# Side-chain swaps in a nanobody against a DUF2019 protein

The target is a DUF2019 domain-containing protein from Bacillaceae.

Target sequence: MDERVNKFKEIAKKRWEYLNNDDSTKGNKYYDELLSIAKDLHSENKLHELCVLLENENIGVQFESASKLLTLSIDKVVKTLETITEKKGTLPFSAKMTLRQWRAGNLKF

Starting nanobody, numbered sequentially along the chain: QLQLVESGGGLVQAGGSMRLSCAASRNIINYVMGWHRQAPGKQRELVAKILETSTSYADSVKGRFTISRDNTKNTVYLQMNSLKVEDTAVYYCAAISAAIARYYWGQGTQVTVSS

Predicted complex (target, then binder):
Amino acid sequence: MDERVNKFKEIAKKRWEYLNNDDSTKGNKYYDELLSIAKDLHSENKLHELCVLLENENIGVQFESASKLLTLSIDKVVKTLETITEKKGTLPFSAKMTLRQWRAGNLKF
Amino acid sequence: QLQLVESGGGLVQAGGSMRLSCAASRNIINYVMGWHRQAPGKQRELVAKILETSTSYADSVKGRFTISRDNTKNTVYLQMNSLKVEDTAVYYCAAISAAIARYYWGQGTQVTVSS
Repeated sequence: MDERVNKFKEIAKKRWEYLNNDDSTKGNKYYDELLSIAKDLHSENKLHELCVLLENENIGVQFESASKLLTLSIDKVVKTLETITEKKGTLPFSAKMTLRQWRAGNLKF
Repeated sequence: QLQLVESGGGLVQAGGSMRLSCAASRNIINYVMGWHRQAPGKQRELVAKILETSTSYADSVKGRFTISRDNTKNTVYLQMNSLKVEDTAVYYCAAISAAIARYYWGQGTQVTVSS
């Protein structure tokens, strides 16, 4: 398992801690870092290694990994996002909008 | 890259009204649009937000301010009535890509309410 998978996990946790405390600057910074890691893994044909994070207990980790994995068209990824949308809050709302945009063919990462 | 440009600010007497506009550089239908403000020496605070038809307001402005959007013009409005001196602030337009929770900010417009 690539070391960057653990780094992705830790950054995803921090991002949602900052977003839940209304820190949009840190929220944006950490989004850029997560996207950079995912792009690097993808270019090396290792993006699928994020799949282990879909079962992480942290909902922020689940959401961030699932969102980046959508490009691989894995059924488990969509099911993970659907499960998140059953909960209440800002992150579940983001999951709902992610699925809506992806199904409409409008999502770009 | 989404760009936001606010307009409509200025000087107004207490009790008066003012309308702010925020023009977006692209379609805003999938964004949570909002207005925030920052008074001198204070933290930036959420004033109002709108997603689709659902609106939310800070307690200090309920009943006085109305957020609305025109998706055909990619524009969001803040109608401010019964203005008070404490409404004096720089008002910022914000857009949140709901799917990724990424924030975009305008440069702000000054609203000054004189007694």

All structures and outcomes described here come from computation, and none has been measured experimentally.

## 1. Ile100→Leu

In the starting design, which is the first baseline, CDR3 residue Ile100 rests against target Tyr31 and Phe109, and its backbone hydrogen-bonds to target Arg15. The swap to leucine is predicted to be neutral and is not kept. Leucine makes the same contacts, suggesting that either branched shape fits, although binder Arg102 loses its hydrogen bond to the backbone of target Asn28.

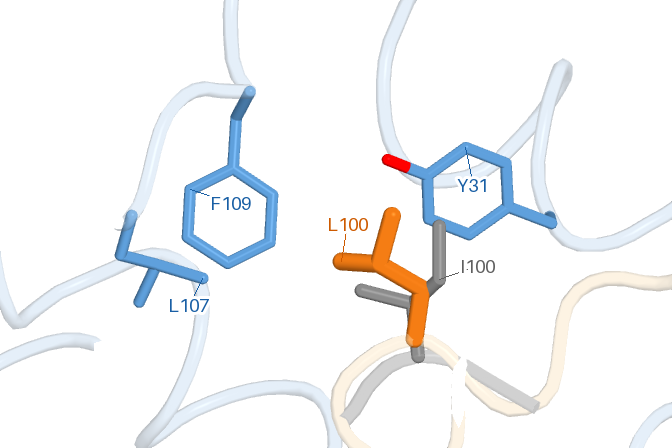
Ile100→Leu, with the old side chain in gray, the new one in orange, and target Tyr31, Leu107 and Phe109 in blue. These views use one predicted model apiece and draw its polar contacts as dashes; the text follows the consensus of the predictions, so the two can differ.

## 2. Asn30→Gln

Asn30, in CDR1, lies against target Gln101. Lengthening it to glutamine leaves predicted binding about the same, so the baseline stands. The longer amide only grazes Gln101, which suggests that this contact contributes little.

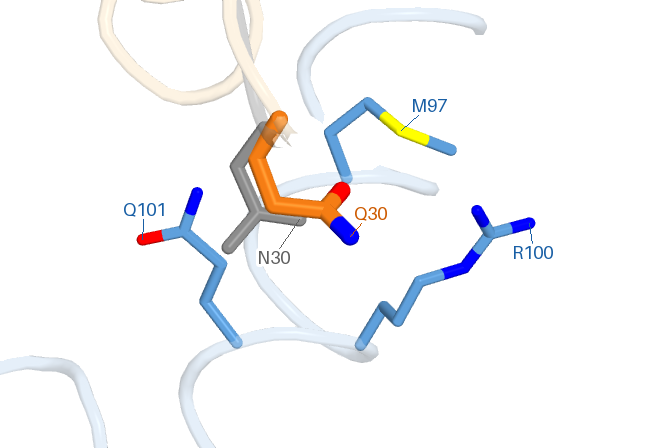
Asn30→Gln beside target Met97, Arg100 and Gln101.

## 3. Ile96→Arg

Ile96, in CDR3, makes no consistent contact with the target. The arginine mutant is a far better predicted binder and becomes the baseline. Arg96 hydrogen-bonds to target Ser94 and the backbone of target Thr90, probably because its long side chain carries donors to groups that isoleucine cannot reach. Binder Val32 and Tyr103 also gain contacts with target Phe93 and Leu19, respectively, while binder Arg102 leaves target Tyr31.

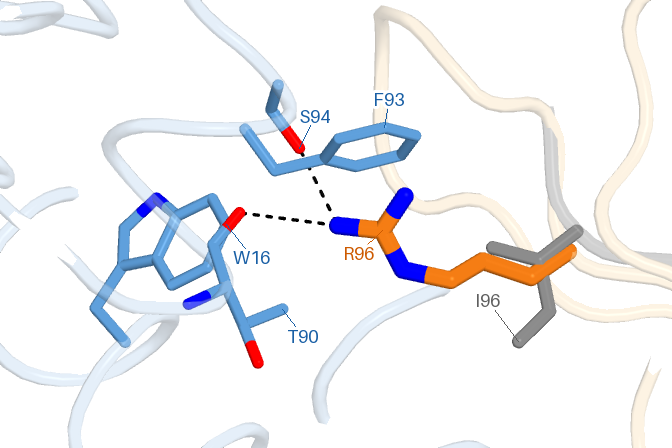
Ile96→Arg with target Trp16, Thr90, Phe93 and Ser94.

## 4. Tyr103→Gln

CDR3 residue Tyr103 sits against target Leu19 and Ser24, with a backbone hydrogen bond to target Asn28. Glutamine here is predicted to be strongly deleterious and is rejected. The mutant cannot be placed reliably on the target, so a need for the ring is only a tentative explanation.

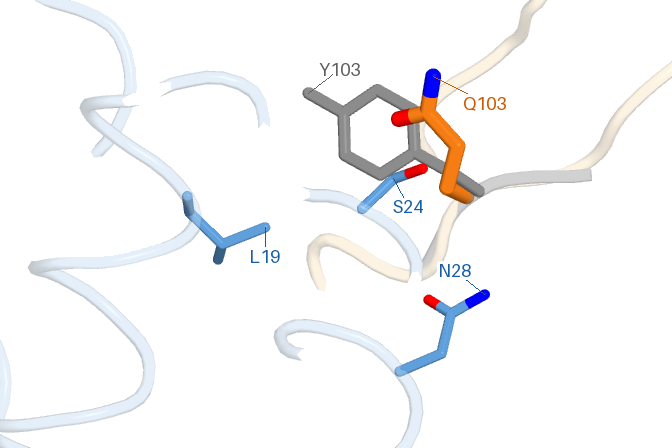
Tyr103→Gln near target Leu19, Ser24 and Asn28.

## 5. Ala101→Phe

Ala101, in CDR3, touches target Trp16 and hydrogen-bonds through its backbone to target Arg15. Phenylalanine gives a far poorer predicted binder, and alanine stays. The ring adds contacts with target Leu19 and Thr90, but binder Arg96 loses its hydrogen bonds and binder Val32 parts from target Phe93. The added bulk probably crowds out more valuable interactions.

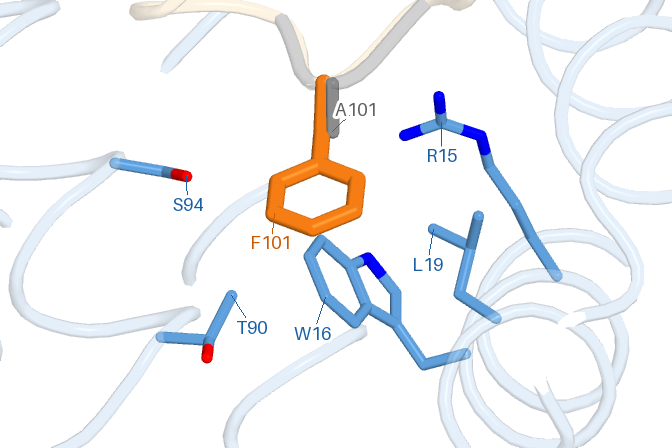
Ala101→Phe among target Arg15, Trp16, Leu19, Thr90 and Ser94.

## 6. Tyr103→His

Histidine replaces the binder tyrosine that meets target Leu19, Ser24 and Asn28. Predicted binding falls sharply, and the swap is dropped. His103 keeps the Ser24 and Asn28 contacts but misses Leu19, and binder Arg96 loses its bond to target Thr90. A smaller, more polar ring seems a poor partner for the leucine.

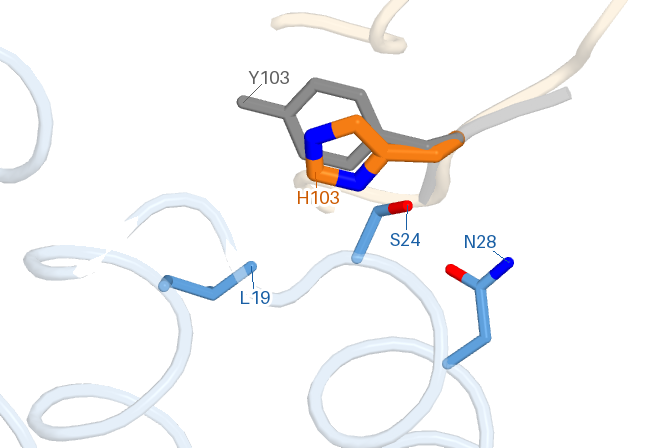
Tyr103→His with target Leu19, Ser24 and Asn28.

## 7. Ile100→Met

In this baseline, binder Ile100 contacts target Tyr31 and retains its backbone bond to target Arg15. The methionine mutant is a much poorer predicted binder and is discarded. No dependable model of the complex emerges, so contacts cannot explain why methionine fails where leucine is tolerated in the starting design.

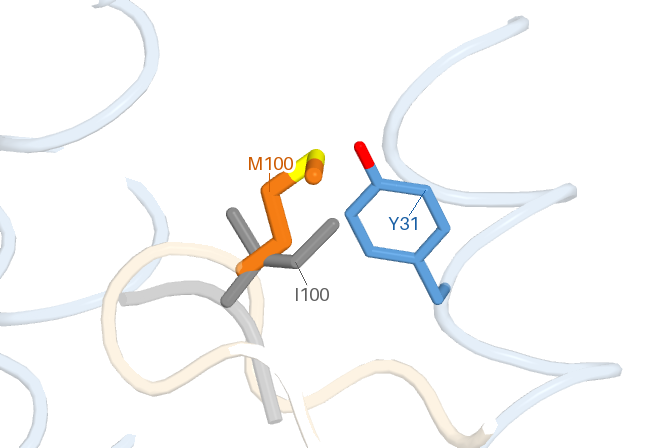
Ile100→Met beside target Tyr31.

## 8. Ala99→Ser

CDR3 residue Ala99 nestles against target Met97 and Thr98, its backbone hydrogen-bonded to the latter. Serine is predicted to be highly deleterious, leaving the baseline unchanged. The mutant's binding position is uncertain, but one possible cost is the burial of a hydroxyl without a partner.

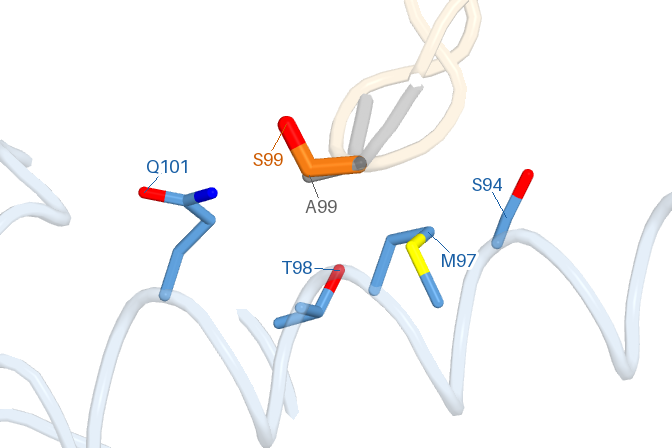
Ala99→Ser near target Ser94, Met97, Thr98 and Gln101.

## 9. Arg102→Tyr

Arg102, in CDR3, forms a salt bridge with target Asp32, and it also touches target Asn28 and bonds to that residue's backbone. With tyrosine, the nanobody is a better predicted binder, and the swap is carried forward. Tyr102 lies against target Asn28, Tyr31 and Asp32 and hydrogen-bonds to Asp32. Broader packing with a retained polar link apparently outweighs the lost charge pair.

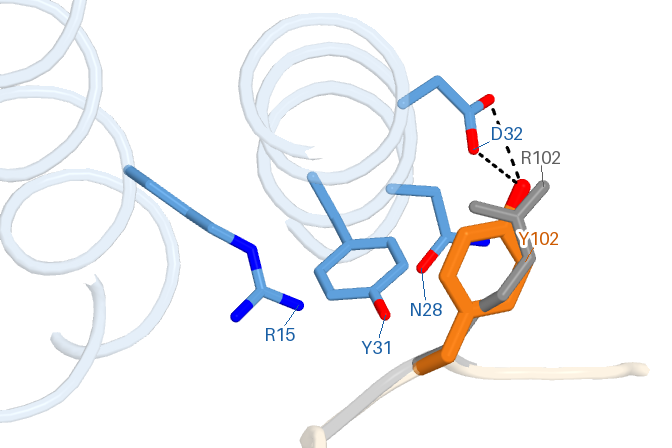
Arg102→Tyr with target Arg15, Asn28, Tyr31 and Asp32.

## 10. Arg96→Ile

Binder Arg96, hydrogen-bonded to target Ser94, reverts to isoleucine in the presence of Tyr102. The result is a far poorer predicted binder, so arginine remains. Isoleucine again finds no stable partner, and binder Val32 and Tyr103 lose target Phe93 and Leu19, respectively. This mirrors mutant 3 and suggests that Arg96 also helps seat other binder residues.

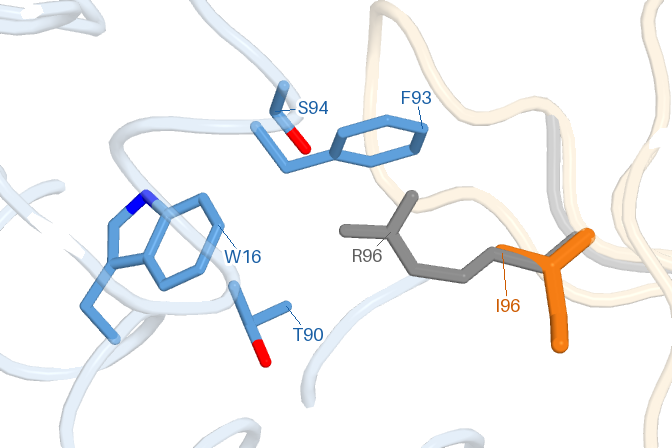
Arg96→Ile beside target Trp16, Thr90, Phe93 and Ser94.

## 11. Ala101→Gly

This swap removes the methyl group with which binder Ala101 touches target Trp16. It is predicted to be deleterious and is not adopted. The backbone bond to target Arg15 survives, but the Trp16 contact goes, as does that between binder Val32 and target Phe93. Taken with mutant 5, this implies a space that alanine fills without crowding.

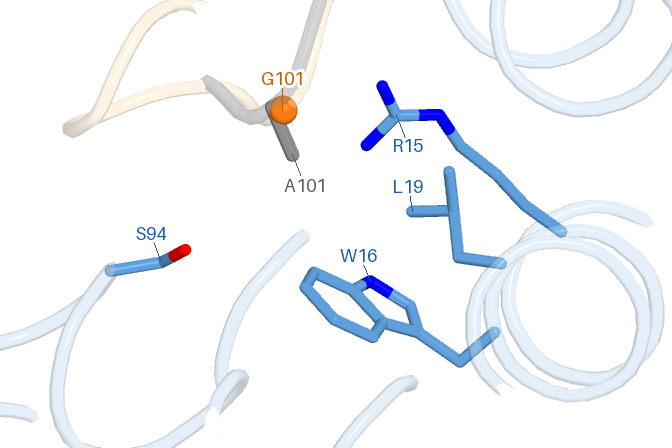
Ala101→Gly among target Arg15, Trp16, Leu19 and Ser94.

## 12. Leu51→Phe

Leu51, in CDR2, leans on target Phe93. Phenylalanine is predicted to be beneficial, and this mutant becomes the baseline. The ring keeps the Phe93 contact and also reaches target Met97, probably covering more of this hydrophobic patch than leucine can.

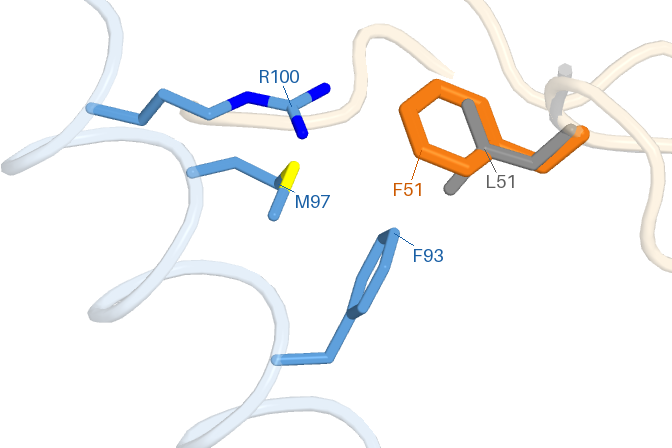
Leu51→Phe with target Phe93, Met97 and Arg100.

## 13. Ile100→Phe

An aromatic ring replaces binder Ile100, which contacts target Tyr31 and, through its backbone, Arg15. The mutant is neither a better nor a poorer predicted binder, and isoleucine is retained. Phe100 preserves those interactions and extends to target Leu107, Lys108 and Phe109. Extra contact with the target's C-terminal end appears to bring little net benefit.

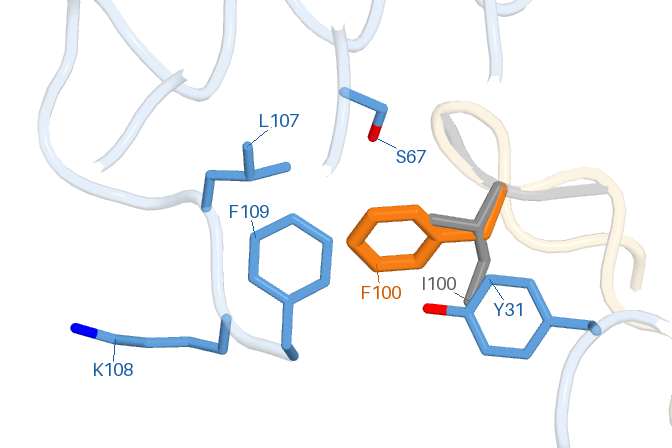
Ile100→Phe near target Tyr31, Ser67, Leu107, Lys108 and Phe109.

## 14. Ala99→Tyr

Binder Ala99, next to target Met97 and Thr98, is enlarged to tyrosine. The swap is predicted to be strongly deleterious and is set aside. Tyr99 holds Thr98 but trades Met97 for target Leu107.

Elsewhere, binder Asn30 gains target Met97, while binder Leu46 touches target Asp22 and binder Lys49 forms a salt bridge with it. However, binder Phe51, Glu52 and Arg96 lose their links to target Met97, Arg100 and Ser94, respectively. The large ring seems to force a less favorable arrangement across the interface.

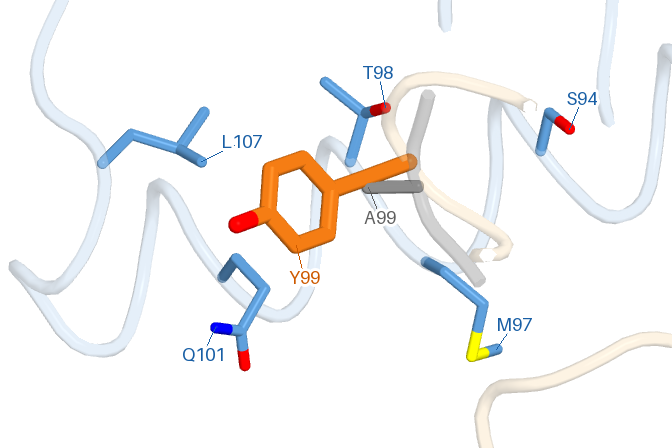
Ala99→Tyr among target Ser94, Met97, Thr98, Gln101 and Leu107.

## 15. Ala98→Met

Ala98, in CDR3, fits against target Phe93 and Met97 and makes a backbone hydrogen bond to target Ser94. Methionine yields a poorer predicted binder, so alanine stays. Only the Met97 contact persists, and binder Arg96 loses its bond to target Thr90. The longer side chain probably keeps the loop from settling closely on the target helix.

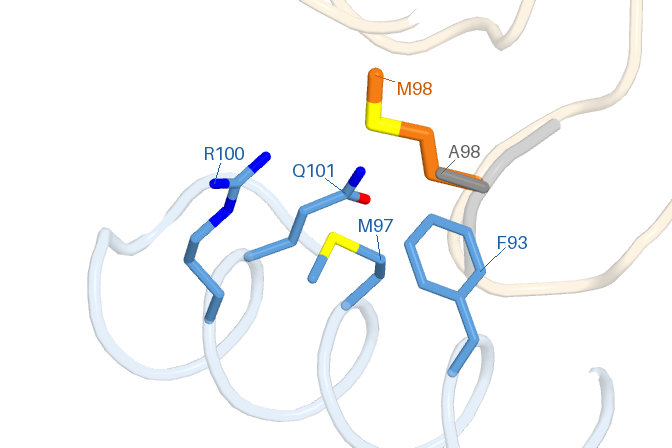
Ala98→Met beside target Phe93, Met97, Arg100 and Gln101.

## 16. Tyr103→Phe

Binder Tyr103, in contact with target Leu19, Ser24 and Asn28, is stripped of its hydroxyl. The change is predicted to be neutral, and the baseline keeps tyrosine. Phe103 reproduces all of these contacts. Set beside the glutamine and histidine mutants, this suggests that the hydrophobic ring matters and the hydroxyl is dispensable.

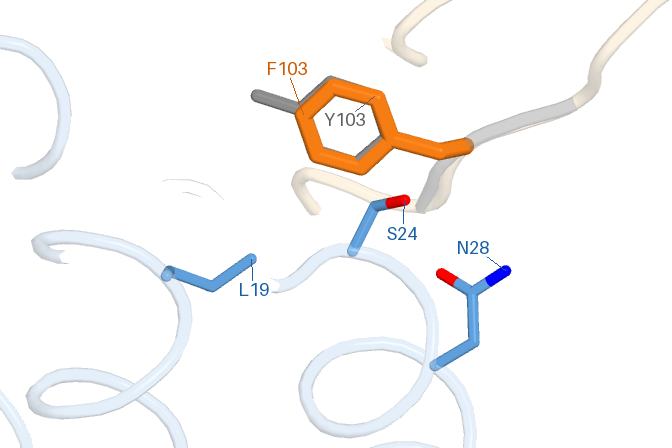
Tyr103→Phe with target Leu19, Ser24 and Asn28.

## 17. Tyr102→Asn

Binder Tyr102 spans target Asn28, Tyr31 and Asp32, hydrogen-bonding to the last. The asparagine mutant is a poorer predicted binder and is not kept. Asn102 retains Asn28 and Tyr31 and bonds to target Arg15, but appears too short to reach Asp32. Binder Ala101 also loses its backbone bond to Arg15, and binder Arg96 exchanges its hydrogen bonds for simple contact with target Thr90, which may add to the cost.

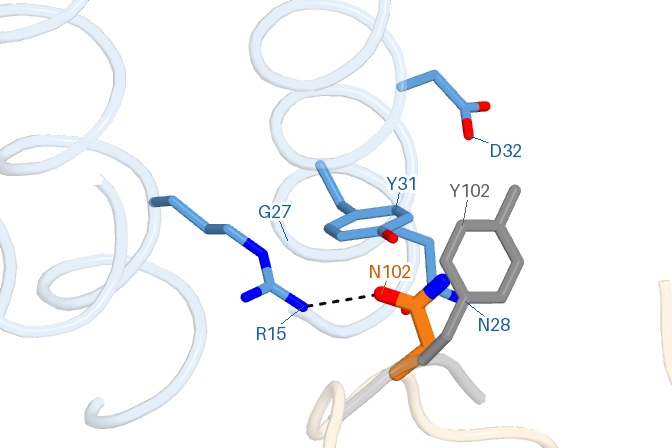
Tyr102→Asn near target Arg15, Gly27, Asn28, Tyr31 and Asp32.

## 18. Glu52→Lys

Glu52, in CDR2, forms a salt bridge with target Arg100. Reversing its charge is predicted to be severely deleterious, and glutamate remains. Lys52 has no lasting target contact, the nanobody shifts position, and binder Arg96 loses its bond to target Thr90. The likely cause is that repulsion from Arg100 replaces attraction.

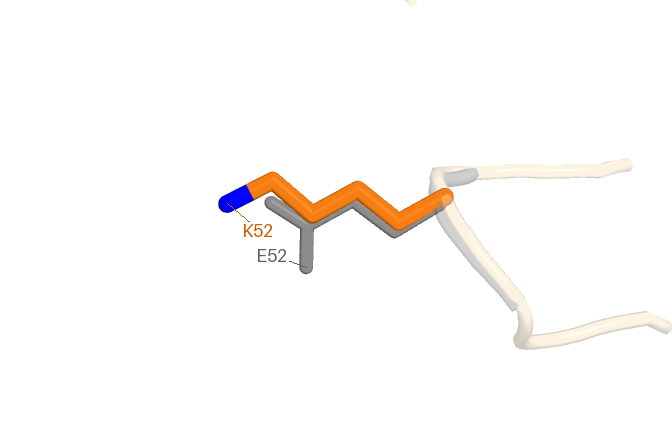
Glu52→Lys, with the old binder superimposed on the new pose and no target residue near enough to draw.

## The best design and what the target favors

The best design carries Leu51→Phe/Ile96→Arg/Arg102→Tyr. It is a far better predicted binder than the starting nanobody, and its interface is modelled with confidence.

Final sequence: QLQLVESGGGLVQAGGSMRLSCAASRNIINYVMGWHRQAPGKQRELVAKIFETSTSYADSVKGRFTISRDNTKNTVYLQMNSLKVEDTAVYYCAARSAAIAYYYWGQGTQVTVSS

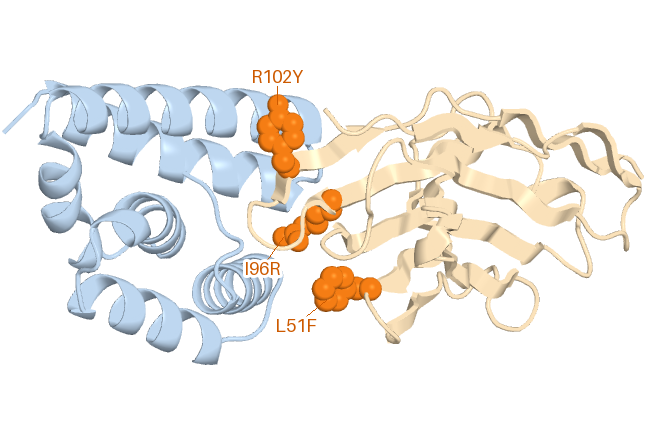
The whole final complex, with the target in pale blue, the binder in pale orange and the side chains that differ from the start as orange spheres.

The predictions favor a CDR3 that lies closely against the target's helices. The largest gain comes from arginine at binder position 96, which reaches target Thr90 and Ser94. Alanine is preferred at binder positions 98, 99 and 101. Tyrosine at 102 combines packing with a hydrogen bond to target Asp32, and either tyrosine or phenylalanine at 103 covers target Leu19. In CDR2, the models favor phenylalanine at 51 against target Phe93 and Met97, and glutamate at 52 opposite target Arg100.

Binder position 30 accepts either amide, and position 100 accepts isoleucine, leucine or phenylalanine, though not methionine. The predictions argue against bulk at the alanine positions, serine at 99, glycine at 101, smaller polar residues at 102 and 103, and a positive charge at 52. New contacts appear to help only when they leave the hydrogen bonding of binder Arg96 largely in place.